The target is a methyltransferase type 11 domain-containing protein from Streptococcus.

Target sequence: MLIQYLIKQSKNPSGLVGRVITNIWSSYFKKFSLWAIKQTTISDNSRILEIGYGGGSTIKNLLALDKNLDIYGIDISKESYQTAKRMLLKSIENDSVQLMVGNVENLPYQNHYFDLVFAIQTHIFWKDLKQSFQEIYRVMSNHSTLIIASEKEKLSII

Starting binder sequence: EKPKLRVVLVEAEEEDDDDGDFQIIIVAELDEDEDGKIRFKITIKARRGDGDEDFTPLVIEEIPADPDSPDDDALDEFLDFLAELVEAFR

The predicted pose of the binder on its target:
Amino acid sequence: MLIQYLIKQSKNPSGLVGRVITNIWSSYFKKFSLWAIKQTTISDNSRILEIGYGGGSTIKNLLALDKNLDIYGIDISKESYQTAKRMLLKSIENDSVQLMVGNVENLPYQNHYFDLVFAIQTHIFWKDLKQSFQEIYRVMSNHSTLIIASEKEKLSII
Amino acid sequence: EKPKLRVVLVEAEEEDDDDGDFQIIIVAELDEDEDGKIRFKITIKARRGDGDEDFTPLVIEEIPADPDSPDDDALDEFLDFLAELVEAFR
Repeated sequence: MLIQYLIKQSKNPSGLVGRVITNIWSSYFKKFSLWAIKQTTISDNSRILEIGYGGGSTIKNLLALDKNLDIYGIDISKESYQTAKRMLLKSIENDSVQLMVGNVENLPYQNHYFDLVFAIQTHIFWKDLKQSFQEIYRVMSNHSTLIIASEKEKLSII
Repeated sequence: EKPKLRVVLVEAEEEDDDDGDFQIIIVAELDEDEDGKIRFKITIKARRGDGDEDFTPLVIEEIPADPDSPDDDALDEFLDFLAELVEAFR
């Protein structure tokens, strides 16, 4: 219930209220992001892509593992890019993080490039799922992992 | 005709409002062996809110069944399967 209320308020942010809601939202998604990260073992020097990085909190959690990671992010939103760029400025300047604005249906990366791909609460917005997964598979290397994480209000099974 | 995937998670018999938070993780592990055959392992985990315990995970492993099929056919069916799985959780 509280989570759904915060989601509704994040769609219409304003001034001080928007800042308070953004801070609560960031703390909650830090816990969810950490749970997604725990679902795999991340090796030193791994090359990682986050699709739909938003404000950059998952990338910041990955950096905190202190494993000399090479992290890439792609998000369709220029507003996300500006927010994440500010949060991750030092890691962008030392080339640990590379951020792009783009669409999962046409990833601007070479074939067989990533050891790990994350999509946290973003796949629900993809228009062409088949094309999206074709591109994700194309950029995944051998022995790689894809993690898709989502929250649902209620799970219905047919 | 393609096999139809049905994902079954055990749900408790509960009222709706307080039980709305469900966290789902799909882990797709891709492996290509020395013969170029593509193997994948899909694990689906779910839990309520910020709980520490997951439901029993459903593990699905798919390997191309027809040795005469091209690798592209097996890959295309895998990607169709992922799309269908993710659509079920949209």

All structures and binding effects described here are computed, and none has been measured.

The first mutant combines Q23D, I26W and R47Y. On the binder's first strand, Q23 hydrogen-bonds to target Y28 and rests against F32, W35 and E151, while I26 pairs its backbone with target I148. R47, on the second strand, lies against target W35. The predicted interaction with the target suffers severely, and no reliable pose emerges. Aspartate may be poorly suited to aromatic and acidic neighbours, though any of the mutations could be responsible.

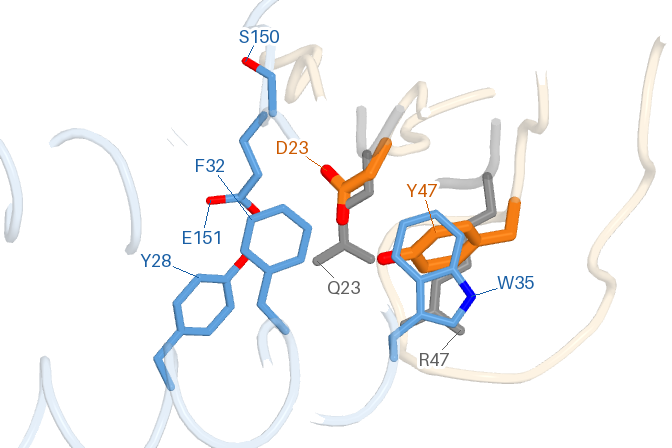
Q23D and R47Y, overlaid on the earlier pose near target Y28, F32, W35 and E151, with old side chains gray, new ones orange and target residues blue. Here and below, any dashes link polar atoms that lie close in one sampled model; the discussion ignores those that don't recur across predictions.

The starting design, still the incumbent, next receives D31N, R47V, V86I and R90I. D31 hydrogen-bonds to target H143, and R47 covers W35. The helix residue V86 meets target H123 and F133, and the terminal R90 bonds to the backbone of target I124 and W126. The set merits a look because it greatly impairs predicted binding. No pose is trustworthy, but isoleucine cannot make arginine's side-chain hydrogen bonds, which may contribute.

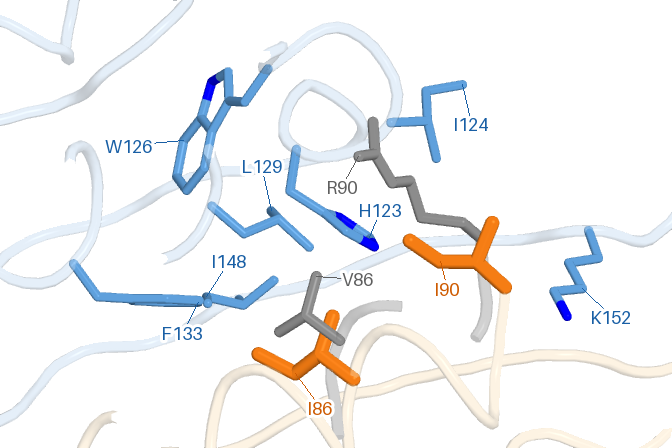
R90I and V86I with target H123, I124, W126, L129 and F133.

Another mutant carries D17M, Q23L, L79K and V86K. The loop residue D17 has no lasting contact, Q23 adjoins target F32 and W35, and the helix residues L79 and V86 both touch target F133. With these mutations present, the binder's hold is expected to loosen drastically. The complex cannot be placed with confidence, plausibly because the lysines bring charge to a hydrophobic face.

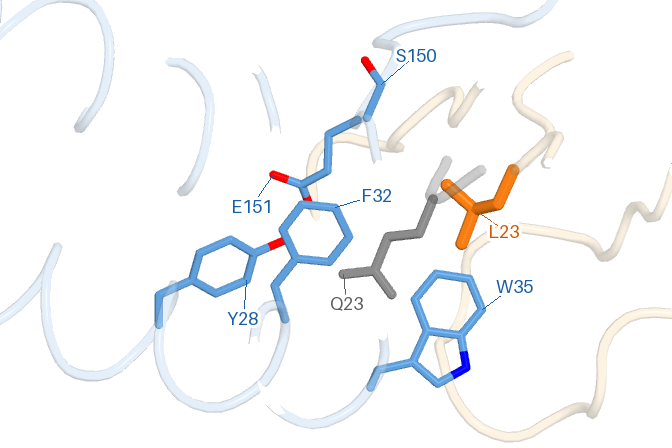
Q23L, overlaid on the earlier pose beside target Y28, F32, W35 and E151.

E29N, L79I and A83V follow. On the first strand, E29 only grazes target S144 and T145. L79 lies against target K130, F133 and Q134, and A83 against L129 and F133. The predicted interaction benefits, and this mutant becomes the incumbent. N29 hydrogen-bonds to target T145, I79 retains F133 and Q134, and V83 adds K130. The new bond and fuller helix packing may together outweigh the loss of a salt bridge from binder D76 to target K130.

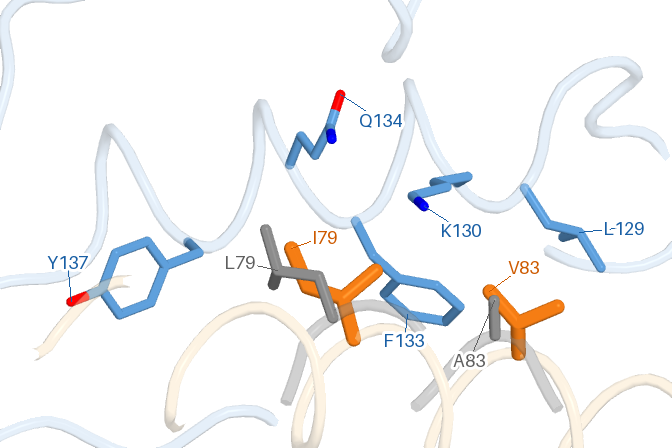
L79I and A83V against target L129, K130, F133 and Q134.

F22W, I25E and L58Y are made on this new incumbent. F22 pairs its backbone with target K152 and touches L155, which L58 brushes from the third strand. I25 sits among target W35, A36, Q39 and A149. The combination is of interest because it sharply weakens modelled binding. No dependable pose results, and burying a glutamate in the largely nonpolar site of I25 is a likely cost.

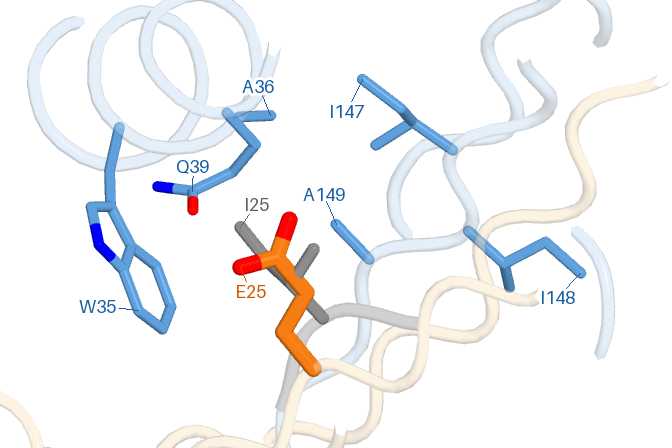
I25E, overlaid on the earlier pose among target W35, A36, Q39 and A149.

I25E is also tried with L9M, E53D and L82Y. The loop residue L9 touches target L155 and I157, E53 has no steady partner, and L82 rests on target F133 from the helix. Given these mutations, the predicted hold slackens greatly, again without a credible pose. The recurrence strengthens the case against glutamate at position 25, although I25E is not tested alone.

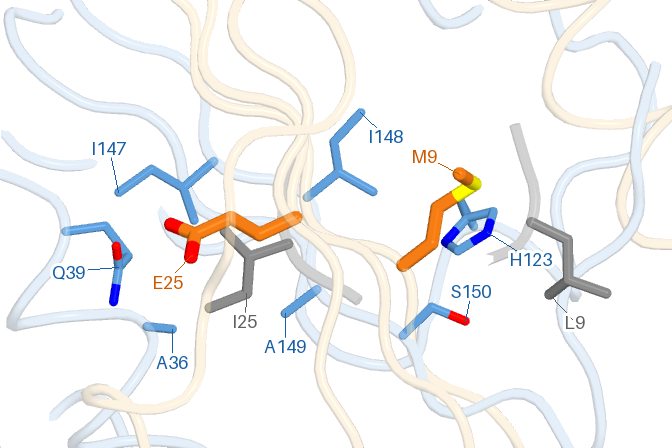
L9M and I25E, overlaid on the earlier pose with target A36, Q39, I147 and A149.

The next mutant contains L9P, A28G, R47E and L75N. L9 touches target L155 and I157, A28 pairs its backbone with target L146, R47 covers target W35, and the helix residue L75 meets target Y137. The computed interaction suffers badly, leaving the pose uncertain. Glycine may destabilise the paired strand, and glutamate cannot offer tryptophan the positive charge that arginine does.

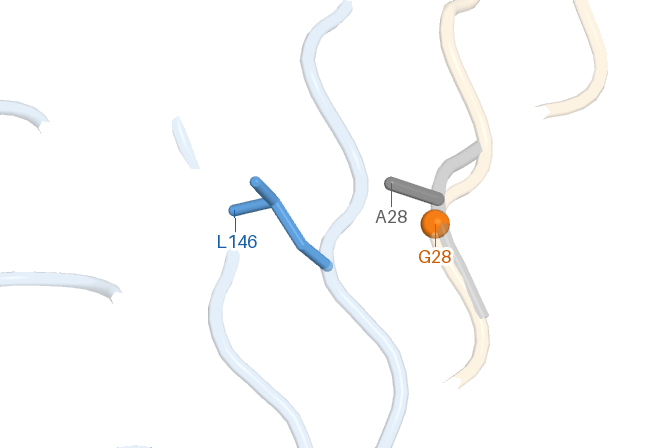
A28G beside target L146.

L30S and V83R alter the strand and helix together. L30 lies against target Y137 and M140 and pairs with the S144 backbone, while V83 touches target L129, K130 and F133. The pair deserves attention because it impairs predicted binding. S30 forms hydrogen bonds along target S141, N142 and S144 but gives up Y137 and M140, and R83 loses F133. The polar gains apparently fail to repay the lost packing.

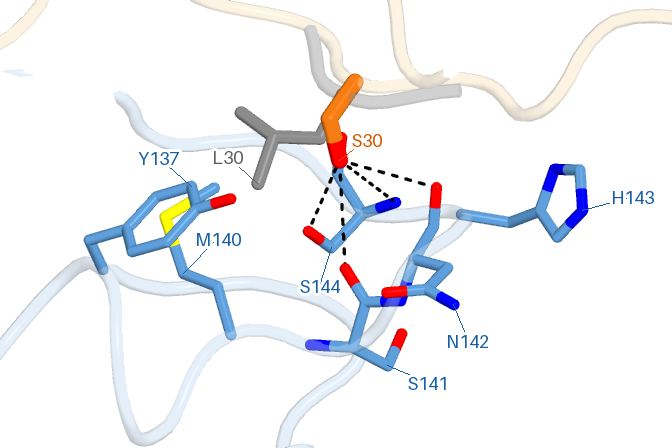
L30S with target Y137, M140, S141, N142 and S144.

D17G, A28N and L75Y involve the free loop residue D17, the backbone pairing of A28 with target L146, and the contact of L75 with target Y137. With them in place, the hold is predicted to loosen considerably. The binder shifts: N28 bonds to target T145 instead of pairing with L146, and binder F22 loses its pairing with target K152. Y75 still touches Y137, so disturbed strand alignment is the more evident explanation.

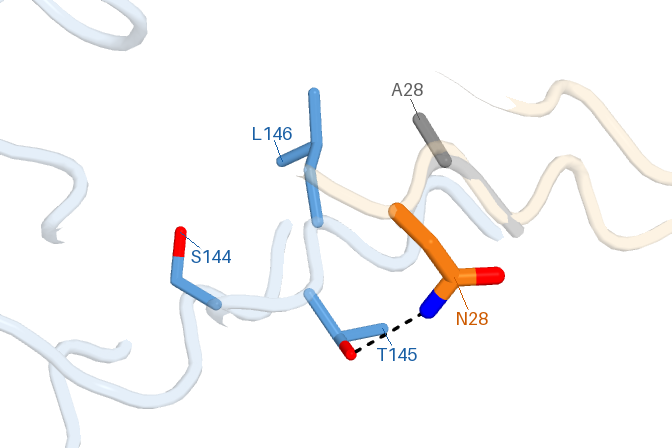
A28N with target S144, T145 and L146.

A conservative mutant brings N29Q, I38L and I60V. N29 hydrogen-bonds to target T145, I38 grazes target Y137 from the second strand, and I60 has no lasting contact from the third. The predicted interaction is essentially unaffected, and the incumbent stays. Q29 loses the hydrogen bond while L38 reaches target N142, so either the changes offset each other or that bond matters little.

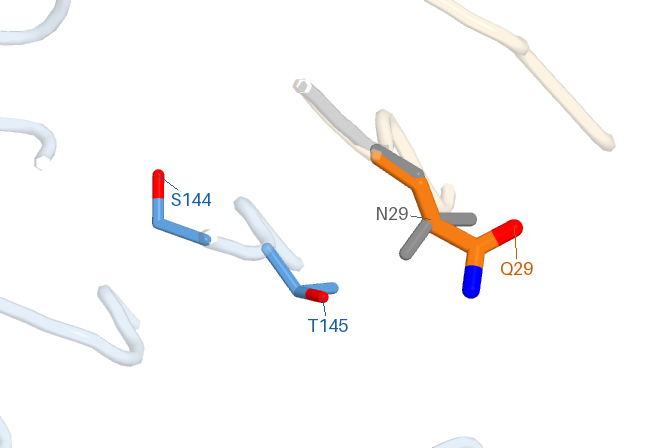
N29Q beside target S144 and T145.

E53P changes a loop residue with no steady partner, and the accompanying L82R replaces a leucine resting on target F133. The pair is worth examining because it severely impairs computed binding. No convincing pose remains. Together with the mutant carrying L82Y, this suggests that position 82 tolerates large, polar-ended side chains poorly, though proline could also distort the loop.

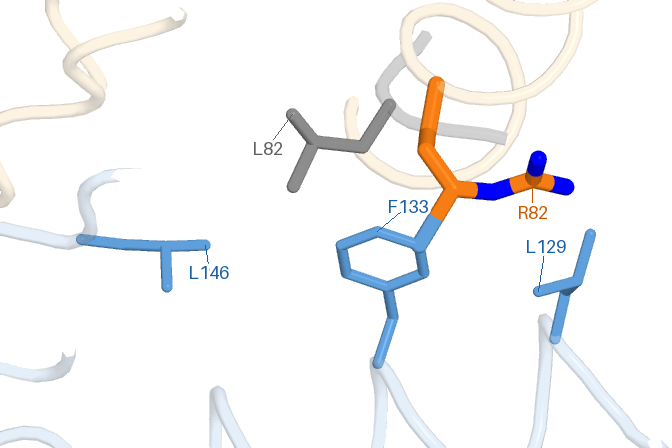
L82R near target L129, F133 and L146.

Q23I, L30R, L75A and V86L come next. Q23 bonds to target Y28 and touches F32 and W35, L30 lies on target Y137 and M140, L75 also meets Y137, and V86 touches target H123, L129 and F133. Provided these mutations are present, the hold is predicted to tighten, making this the incumbent. R30 keeps leucine's packing and adds hydrogen bonds to target H112, N142 and the backbone of Y137, M140 and S141. I23 and A75 retain their aromatic neighbours, and L86 reaches target I148. Arginine's long stem and polar tip seem well suited here, but the gain belongs to the whole set.

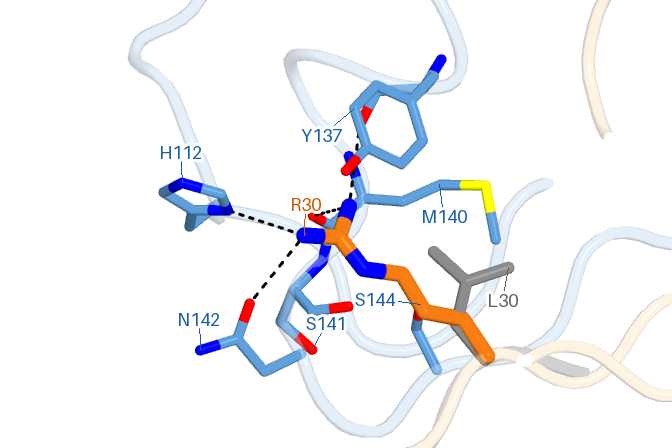
L30R with target H112, Y137, M140, S141, N142 and S144.

That design then receives L5V, R30Q and I79L. The loop residue L5 makes no steady contact, R30 holds the network just described, and I79 touches target F133, Q134 and Y137. The modelled interaction suffers. V5 remains free and L79 keeps the same partners, whereas Q30 loses most of arginine's hydrogen bonds and the packing on M140. The shorter, uncharged side chain is therefore the likeliest cause.

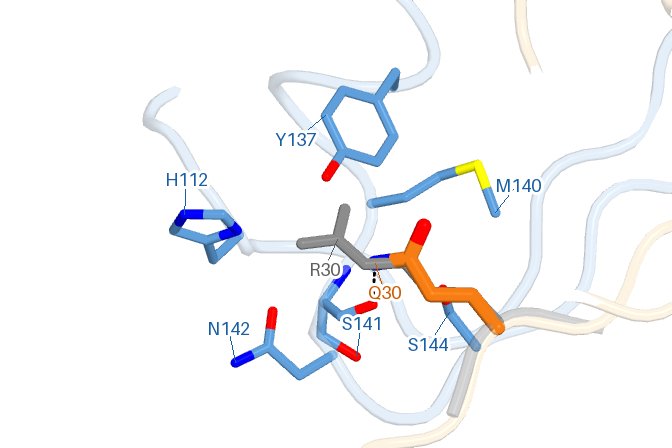
R30Q with target H112, Y137, M140, S141 and N142.

G20K and G49A replace two loop glycines, of which G20 has no lasting contact and G49 skims target W35. They are worth a look because they improve predicted binding, and both pass into the incumbent. K20 only brushes target E153 and A49 only brushes target E151, while binder E32 gains a hydrogen bond to target N142. These contacts hardly explain the gain, which may reflect stiffer loops or added positive charge near the glutamates.

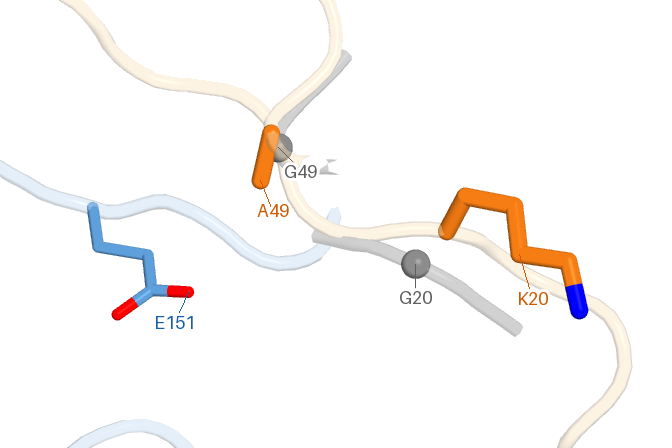
G20K and G49A near target E151, with the old binder overlaid on the new pose.

F22Y and D31S lie at opposite ends of the first strand. F22 pairs with target K152 and touches L155, and D31 hydrogen-bonds to target H143. With both mutations present, the hold is expected to stay about the same, so neither is kept. Y22 preserves the backbone pairing but loses L155, and S31 loses the hydrogen bond, suggesting that these side-chain contacts are secondary.

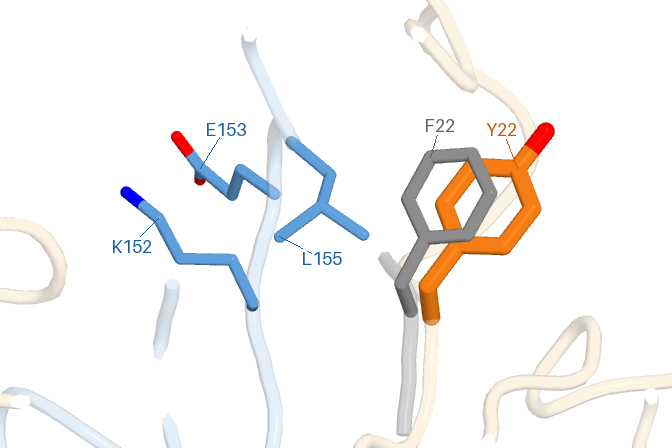
F22Y with target K152, E153 and L155.

Another mutant joins R6T, I23Y, I26W and A46F. I23 touches target F32, W35 and E151, and I26 both pairs with and rests on target I148. The loop residue R6 grazes target I158, and A46, on the second strand, grazes target L155. The predicted interaction suffers greatly. Y23 and W26 keep their partners, but the pose shifts and binder V27 and F55 leave target Q39 and W35, respectively. The added aromatic bulk may crowd the interface.

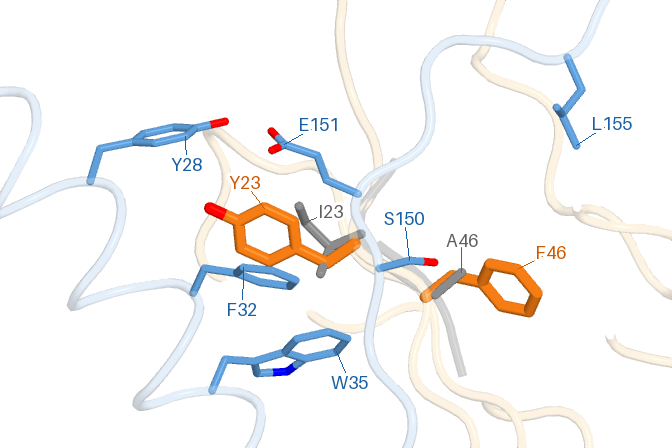
I23Y and A46F with target Y28, F32, W35, E151 and L155.

R30S is combined with the helix mutations F78H and L85I. R30 grips the target between Y137 and S144, F78 also rests on Y137, and L85 has no steady partner. The set is notable because it greatly weakens predicted binding. H78 still touches Y137 and I85 makes no lasting contact, while S30 bonds to target S141 and S144 but loses Y137 and N142. Serine again appears too short, although the more polar histidine may share the blame.

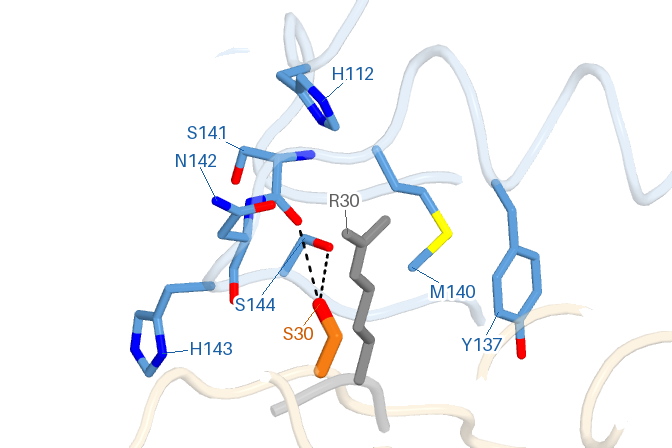
R30S with target Y137, M140, S141, N142 and S144.

The best design overall carries G20K, Q23I, E29N, L30R, G49A, L75A, L79I, A83V and V86L. It is predicted to bind far better than the starting design, with a confidently modelled interface.

Final binder sequence: EKPKLRVVLVEAEEEDDDDKDFIIIIVANRDEDEDGKIRFKITIKARRADGDEDFTPLVIEEIPADPDSPDDDAADEFIDFLVELLEAFR

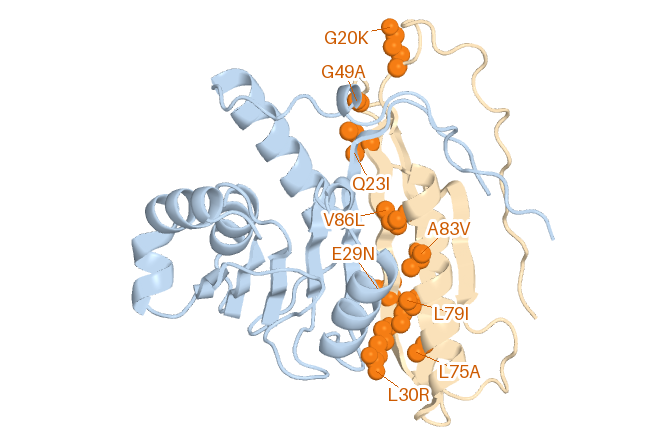
The whole final complex, with the target pale blue, the binder pale orange and side chains that differ from the start as orange spheres.

For this target, the predictions favor a binder that extends its sheet, with positions 22, 24, 26, 28 and 30 pairing with target K152, S150, I148, L146 and S144. They favor isoleucine at binder positions 23 and 25 beside target W35, and arginine at 47 over the same ring. Position 30 does best with arginine, which both packs on target Y137 and hydrogen-bonds to the adjoining loop. On the helix, aliphatic residues at 79, 82, 83 and 86 suit the patch around target L129 and F133, with R90 bonding to the W126 backbone. Side chains at 22, 29 and 31 appear more forgiving.

Most of these preferences are inferred from mutations made in combination. With that reservation, the predictions favor avoiding acidic residues at 23 and 25, charge on the helix's hydrophobic face, bulky aromatics at 23 and 26, glycine or asparagine at 28, and serine or glutamine at 30.